A two-helix minibinder for a Cro/CI family transcriptional regulator

The starting design is an 85-residue minibinder whose two helices, joined by a loop, lie against a Cro/CI family transcriptional regulator from Enterobacterales. Every structure and binding outcome here comes from prediction, and nothing has been measured.

Target sequence: MRKTTVIKHFRGTVATATALNVSKSTVSLWGDVIPWKYALLIAAATAGSVPFNWKDYPELTPVFKPQQRTSKRG

Starting binder sequence: SNEAIEALYERMIDGVVDVIAELMKRQAEREMDREGVEPDEEEGVDRIAQRVIAGALRLLARILAALMAFLARLRARQAAAEGHQ

Predicted complex (target, then binder):
């Protein structure tokens, strides 16, 4: 989830902070890809209008694509 | 004091999302095992991930609503205390 998508959805940094009940500095400190925990929060708060894409986050790869076992035939 | 309430909220949210992430992991493992979806089956994995995430978002929305109500009560108590001075 990109910060620019989120800021566009809420129409500004202050509006984003208000909608999420976080500080403006919290929003301002986000990089281009916002932390996955806030991405979940935003997806929940917007009822999926800002969708959560788990593939954007390496932290979630083991959650949904666990390391392949050697059960596959070579 | 408003800073203290925001700090409390941020700590609570961080903990809640950590729990949600663990629940998503366990639910995804269960559903992949039950449906026989292998990790290299991209469409099956993505379908299960989207379903698990949708359930997690519904739970998170409920928790957020409860947390917002709690913070609103704290802010109201704080405002009332300041208004009596």
């Amino acid at each position: 989830m990109r910060k620019t998508t989120v800021i566009k959805h809420f129409r500004g940094t202050v509006a984003t902070a208000t909608a999420l009940n976080v500080s403006k500095s919290t929003v301002s400190l986000w990089g281009d890809v916002i932390p996955w925990k806030y991405a979940l929060l935003i997806a929940a708060a917007t009822a999926g209008s800002v969708p959560f894409n788990w593939k954007d986050y390496p932290e979630l790869t083991p959650v949904f694509k666990p390391q392949q076992r050697t059960s596959k035939r070579g | 004091s408003n800073e203290a309430i925001e700090a409390l909220y941020e700590r609570m949210i961080d903990g809640v999302v950590d729990v949600i992430a663990e629940l998503m992991k366990r639910q995804a493992e269960r559903e992949m095992d039950r449906e026989g979806v292998e990790p290299d089956e991209e469409e099956g994995v993505d379908r299960i991930a989207q379903r698990v995430i949708a359930g997690a978002l519904r739970l998170l929305a409920r928790i957020l609503a409860a947390l917002m109500a709690f913070l609103a009560r704290l802010r109201a108590r704080q405002a009332a205390a300041e208004g009596h001075q």

The binder's first helix runs from the target's N21–V22 loop, past the helix carrying W36, K37, L40 and L41, to V63 and F64. Along the way, binder D14 and D18 form salt bridges with target K37. The second helix runs back across target W54, F64, F52, L40 and A44, mostly through nonpolar side chains. Each trial makes substitutions in the parent, meaning the best design so far, and is compared with it.

Trial 1 makes V17L in the first helix, and predicted affinity is about the same. Leucine is a carbon larger than valine, but both rest against target K37, whose long hydrocarbon stem offers a nonpolar surface. The starting design remains the parent.

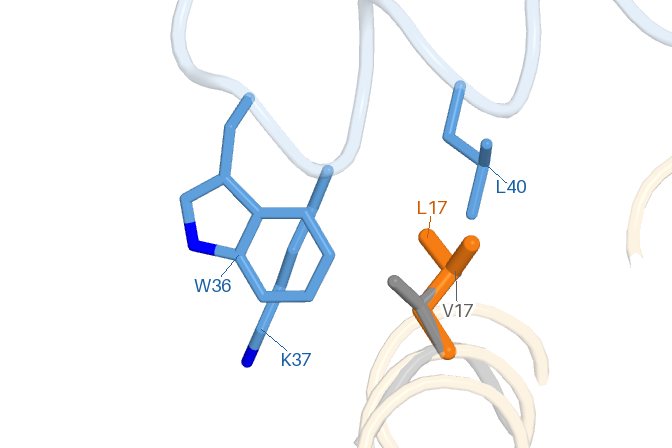
V17L is shown beside target W36, K37 and L40, with the old side chain gray, the new one orange and target residues blue. Dashes in these pictures mark polar contacts in a single prediction; the description keeps to bonds found in a majority of the models.

Trial 2 combines Y9M, M24T and V52M, and is predicted to impair binding. In the first helix, M9 still meets target N21 but lacks the tyrosine's contact with V22 and its hydrogen bond to the L20 backbone, while the shorter T24 loses target L40. In the second helix, M52 gives up valine's contact with target F64. Any of these losses could contribute, and none of the substitutions is kept.

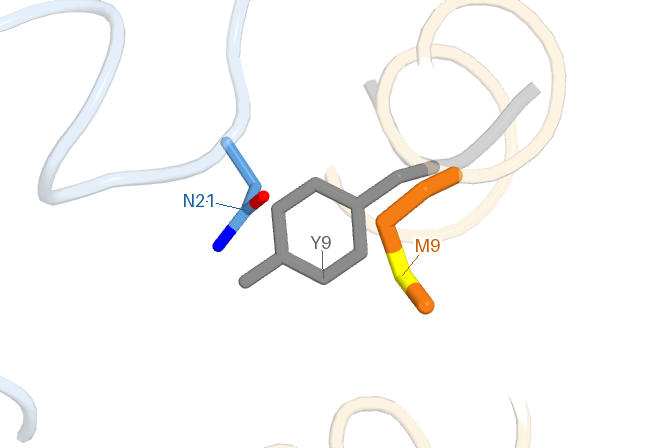
Y9M is shown near target N21, with the old binder laid onto the new pose.

Trial 3 makes K25R in the first helix, and predicted affinity rises. Arginine keeps the positive charge and lies against target V63 just as lysine does, while binder M24 loses touch with target L40. The contacts do not explain the gain. This variant becomes the parent.

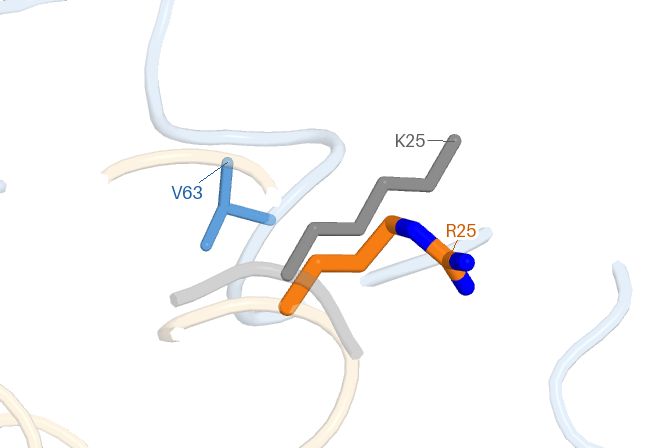
K25R is shown beside target V63.

Trial 4 brings in E6T, D46E and A66R, which together are expected to help. Early in the first helix, T6 settles against target V22, where glutamate only grazes S23. In the second helix, the longer E46 preserves the hydrogen bond to target W54 and the salt bridge to K55, and position 66 has no lasting target contact either way. Binder Y9 loses its bond to the target backbone, and M24 leaves target F64. The new packing at T6 may matter, but its effect is not isolated. All three carry forward.

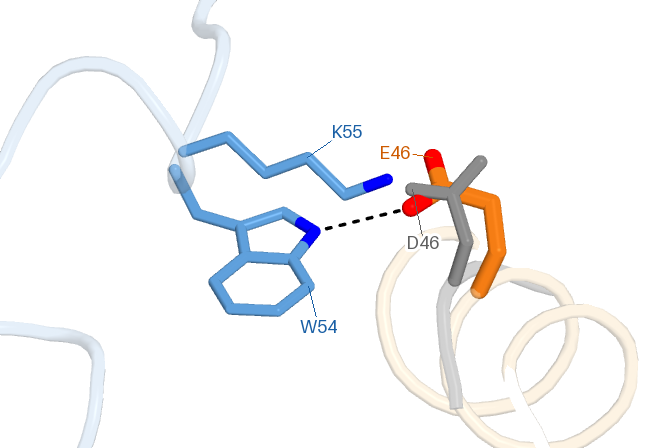
D46E is shown with target W54 and K55.

With D18Q, E38S and D40N in trial 5, predicted affinity falls. Neutral Q18 cannot form aspartate's salt bridge and only brushes target K37. In the binder's loop, position 38 has no stable target contact before or after, and N40 just reaches target Q67. The lost salt bridge is a plausible cause, although all three substitutions remove negative charge. The parent stays.

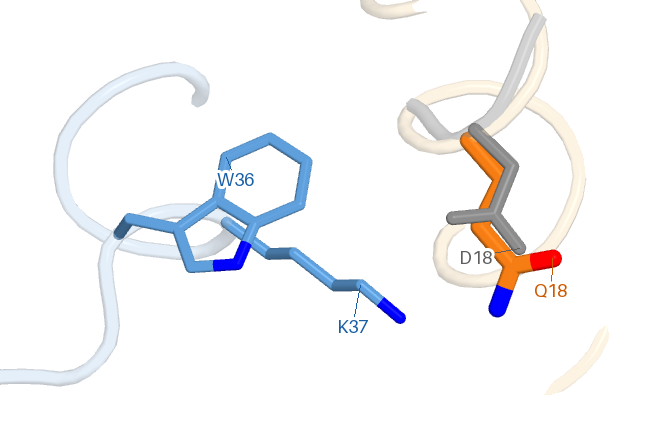
D18Q is shown near target W36 and K37.

Trial 6 pairs A28M with L64R and is predicted to improve binding greatly. Late in the first helix, M28 keeps alanine's contact with target F64 and extends to P66, both rings that suit a flexible nonpolar chain. In the second helix, R64 trades leucine's packing against target L41 for a hydrogen bond to the A19 backbone. Binder V17 also gains target L41, and M24 regains L40 and F64, while binder M32 and V45 leave F64 and P39 leaves P66. Either substitution could drive the gain, and both enter the parent.

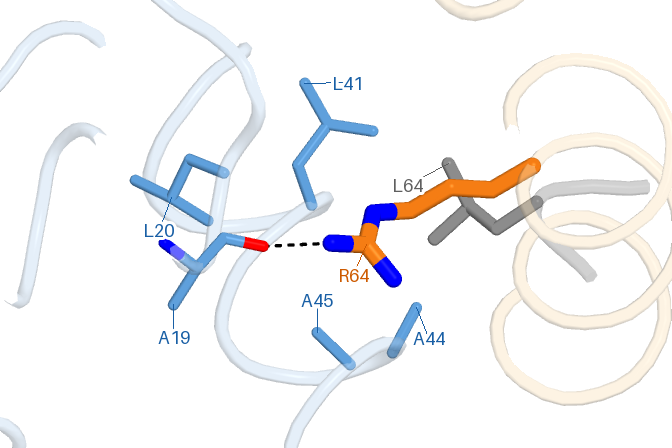
L64R is shown among target A19, L20, L41, A44 and A45.

Trial 7, D33E with L57I, leaves predicted affinity essentially level. Position 33, in the first helix, loses a faint contact with target Q68. In the second, I57 holds target A43 and A44 but not L40. Binder V17 and M24 lose some packing while R64 gains some, so the changes may offset one another. Neither substitution is kept.

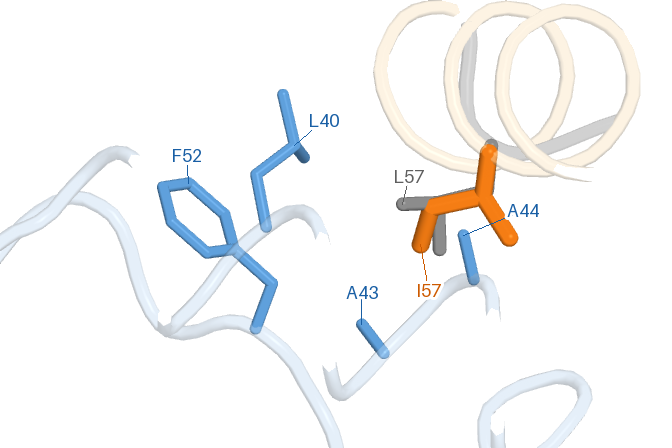
L57I is shown with target L40, A43, A44 and F52.

In trial 8, A21Q and D33E make little difference to predicted binding. In the first helix, Q21 keeps target W36 and reaches V63 as well, but E33 loses the light touch on target Q68 and M24 loses L40. Position 21 seems to have room for a longer side chain without needing one. The parent is unchanged.

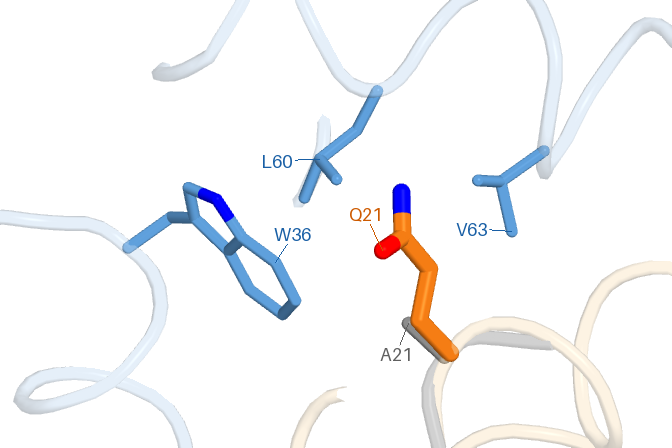
A21Q is shown near target W36, L60 and V63.

Trial 9 combines V17L, V19P and E38D, and is expected to hurt. L17 retains target K37 but loses W36 and L41, and D38 no longer grazes target Q68. Position 19 has no regular target contact in either form. However, proline lacks the backbone NH that a helix uses for hydrogen bonding, so it could distort the first helix, whose D14 and M24 also lose packing. The set is dropped.

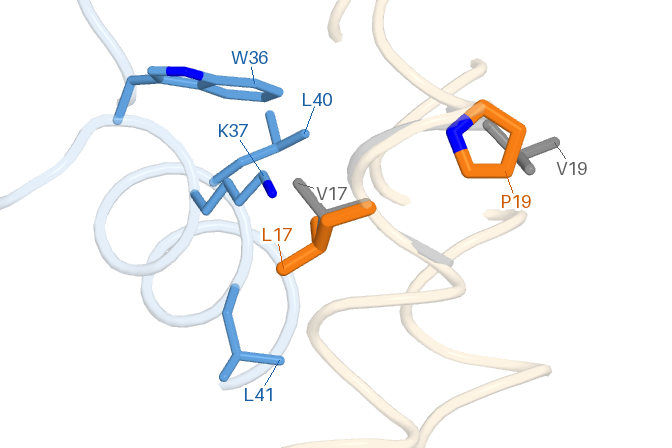
V17L and V19P are shown with target W36, K37, L40 and L41.

Trial 10 makes E38D alone, and predicted affinity holds steady. Both acidic side chains merely skim target Q68 from the binder's loop, so their length appears unimportant. The parent keeps E38.

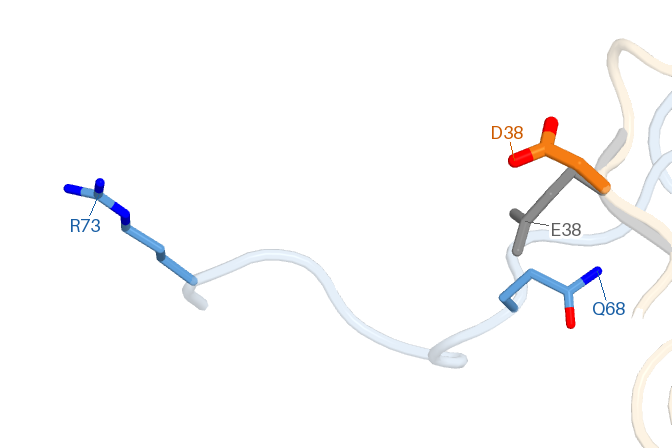
E38D is shown near target Q68 and R73.

Trial 11 makes V17L alone in the current parent, with no clear change in predicted binding. Leucine stays on target K37 and exchanges W36 and L41 for L40. The parent keeps V17. Since V17L and E38D are each tolerated separately, the proline is the likeliest cause of the decline in trial 9.

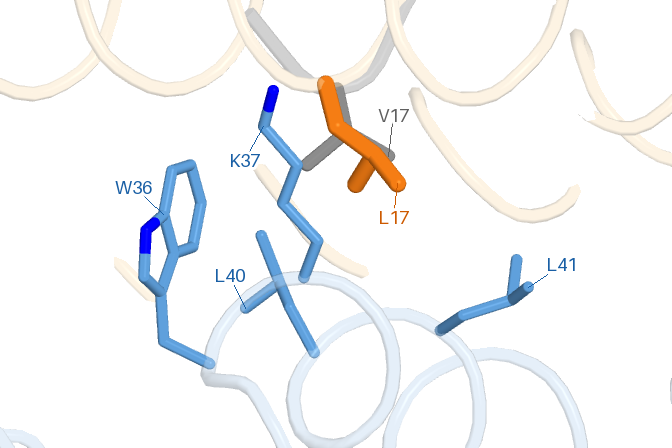
V17L is shown among target W36, K37, L40 and L41.

Trial 12 introduces D18E, A49D and L60D, and predicted affinity falls sharply. The variant cannot be placed reliably on the target, so only the old contacts can guide an explanation. In the parent's second helix, A49 lies against target W54 and F64, and binder L60 against target L40, L41 and A44. Burying aspartate at either site would strip water from a charge without supplying a partner. That seems more damaging than D18E, which keeps the charge facing target K37, but the effects are not separated. All three are discarded.

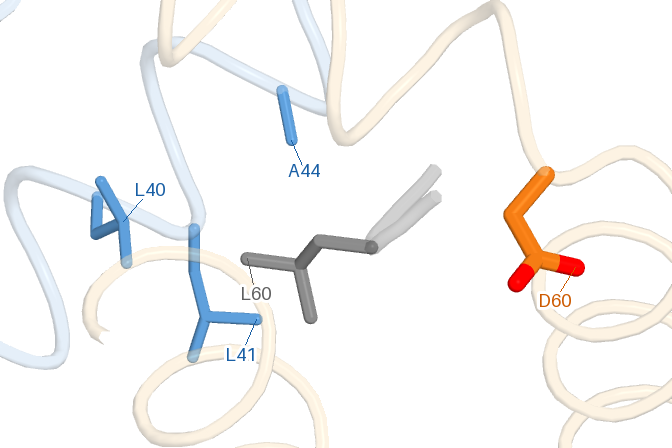
L60D is shown by target L40, L41 and A44, with the variant laid onto the earlier design's pose.

Trial 13 makes I13M, A21Q and R64M, which together are expected neither to help nor to hurt. In the first helix, M13 meets target L41 more lightly than isoleucine does, and Q21 again adds target V63. M64 gives up the hydrogen bond to target A19 and rests on L41 instead, perhaps making up for the looser contact at position 13. The parent stands.

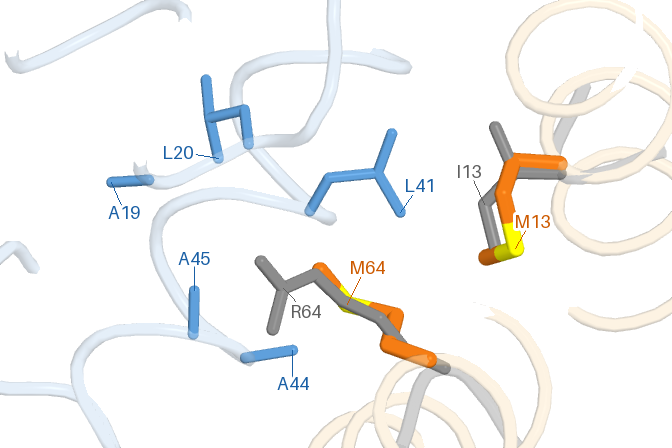
R64M and I13M are shown with target A19, L20, L41, A44 and A45.

For E31Q with R64M in trial 14, predicted affinity is much the same. Position 31, in the first helix, stays out of the interface, and M64 again replaces the bond to target A19 with packing on L41. Neither is adopted. That hydrogen bond looks dispensable, which hints that A28M matters in trial 6, though it does not prove it.

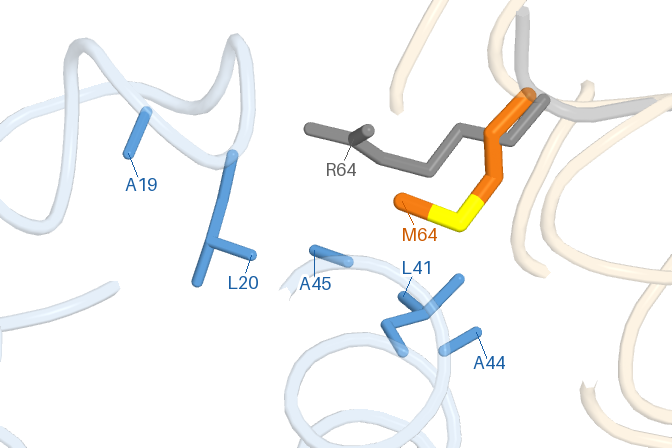
R64M is shown among target A19, L20, L41, A44 and A45.

Trial 15 pairs M28L with L57V and is predicted to impair binding severely. Branched L28 loses target F64 and P66 and only brushes the target's L60, while binder M24 and E29 also lose their hold on F64 and P66, respectively. The smaller V57 keeps target A43 and A44 but loses L40. Isoleucine loses that same contact without evident cost in trial 7, so position 28 is the stronger suspect, although valine may contribute. The parent retains M28 and L57.

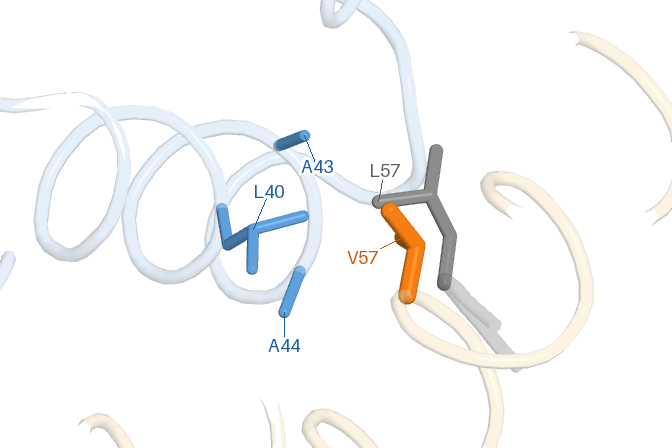
L57V is shown beside target L40, A43 and A44.

Trial 16 makes V45P near the start of the second helix, and predicted affinity falls steeply. Proline keeps target K65 but loses W54. Binder A49 also comes off target W54, and M28 off P66. These wider losses suggest that proline alters how the helix sits, beyond removing valine's own contact. V45 stays.

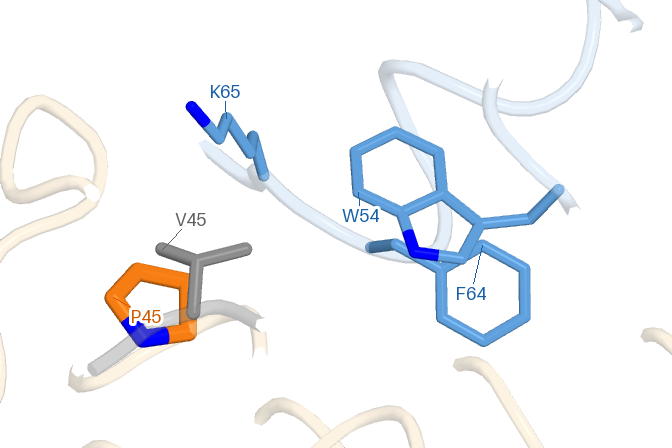
V45P is shown with target W54, F64 and K65.

D14N, in trial 17, has no appreciable effect on predicted binding. Asparagine still lies against target K37 but cannot form the salt bridge. Binder D18, a helical turn away, remains paired with that lysine and may be sufficient. The parent keeps D14.

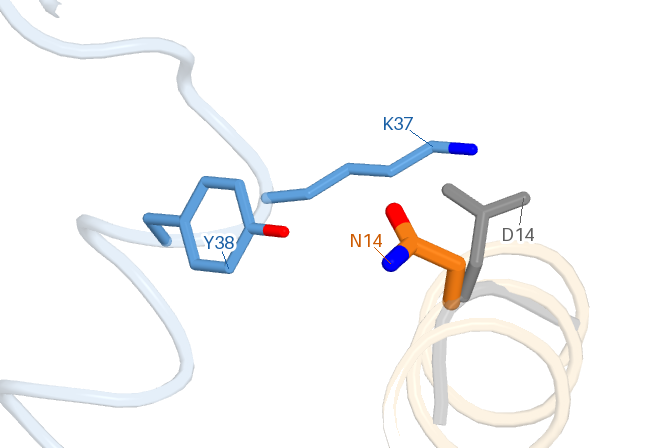
D14N is shown near target K37 and Y38.

Trial 18 combines E10Y and L60Y, and is expected to hurt a great deal. In the first helix, Y10 leans on target N21 and V22 but loses glutamate's hydrogen bonds to T26 and the S23 backbone. Binder Y60 still meets target L40, L41 and A44, yet binder I13 and V17 lose L41, as though the bulky ring displaces them. Binder T6 also leaves target V22. Lost hydrogen bonds, crowding or both could be responsible, and the pair is dropped.

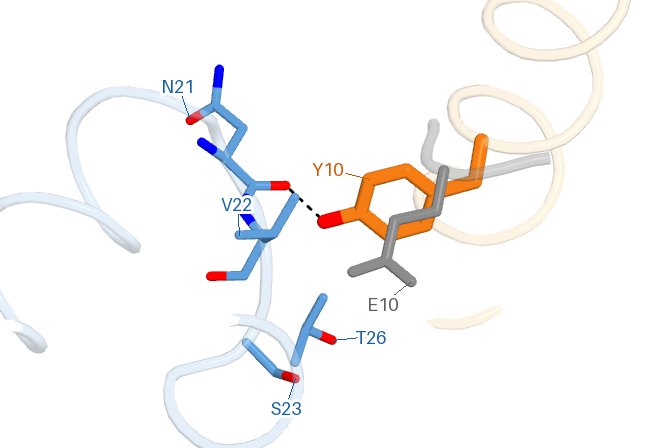
E10Y is shown with target N21, V22, S23 and T26.

Trial 19 makes V17M, A21R and R25Q, and predicted affinity scarcely moves. M17 keeps target W36 and K37 while swapping L41 for L40. R21 adds target V63 and a hydrogen bond to the E59 backbone, and Q25 stays on target V63. Losses elsewhere, including binder M28's contact with target P66, may cancel the additions. The parent is retained.

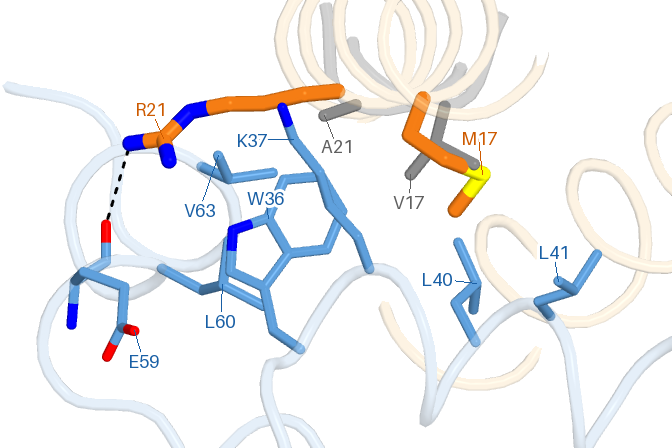
V17M and A21R are shown with target W36, K37, L40, L41, E59, L60 and V63.

The best design overall is the one from trial 6, carrying E6T, K25R, A28M, D46E, L64R and A66R. Its interface is modelled with confidence, and its predicted binding is far better than that of the starting design.

Final binder sequence: SNEAITALYERMIDGVVDVIAELMRRQMEREMDREGVEPDEEEGVERIAQRVIAGALRLLARIRARLMAFLARLRARQAAAEGHQ

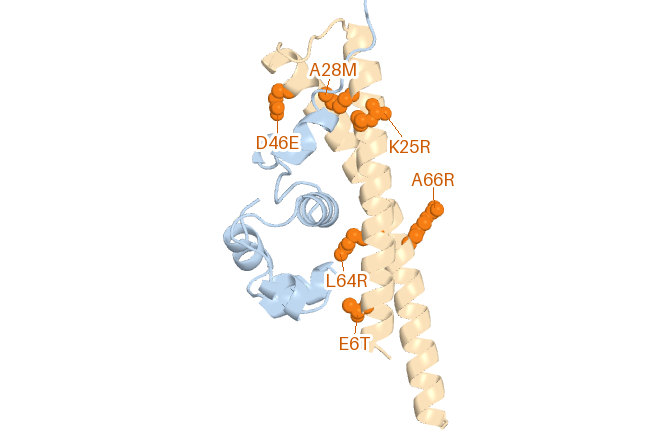
The whole final complex is shown with the target pale blue, the binder pale orange and the side chains that differ from the start as orange spheres.

Against this target, the predictions favor two intact helices covering two nonpolar patches. Binder L57 and L60 supply aliphatic side chains for the patch formed by target L40, L41, A43 and A44. Binder M28, V45, A49 and I53 cover the patch around target W54, F64 and P66, where methionine's reach at position 28 appears valuable. Nearby, arginine is favored over lysine at binder position 25.

Around these patches, the favored designs keep binder E10 hydrogen-bonded to target S23 and T26, an acid at position 18 facing target K37, and another at 46 bonded to target W54. Much of this evidence comes from grouped substitutions, so the individual preferences are inferences. Binder positions 14, 17, 21, 38 and 64 tolerate some variation, and extra contacts there need not raise predicted affinity. The predictions argue against proline within either helix, aspartate on the nonpolar patches, and combinations that shorten the side chains at 28 and 57 or place bulky aromatics at 10 and 60.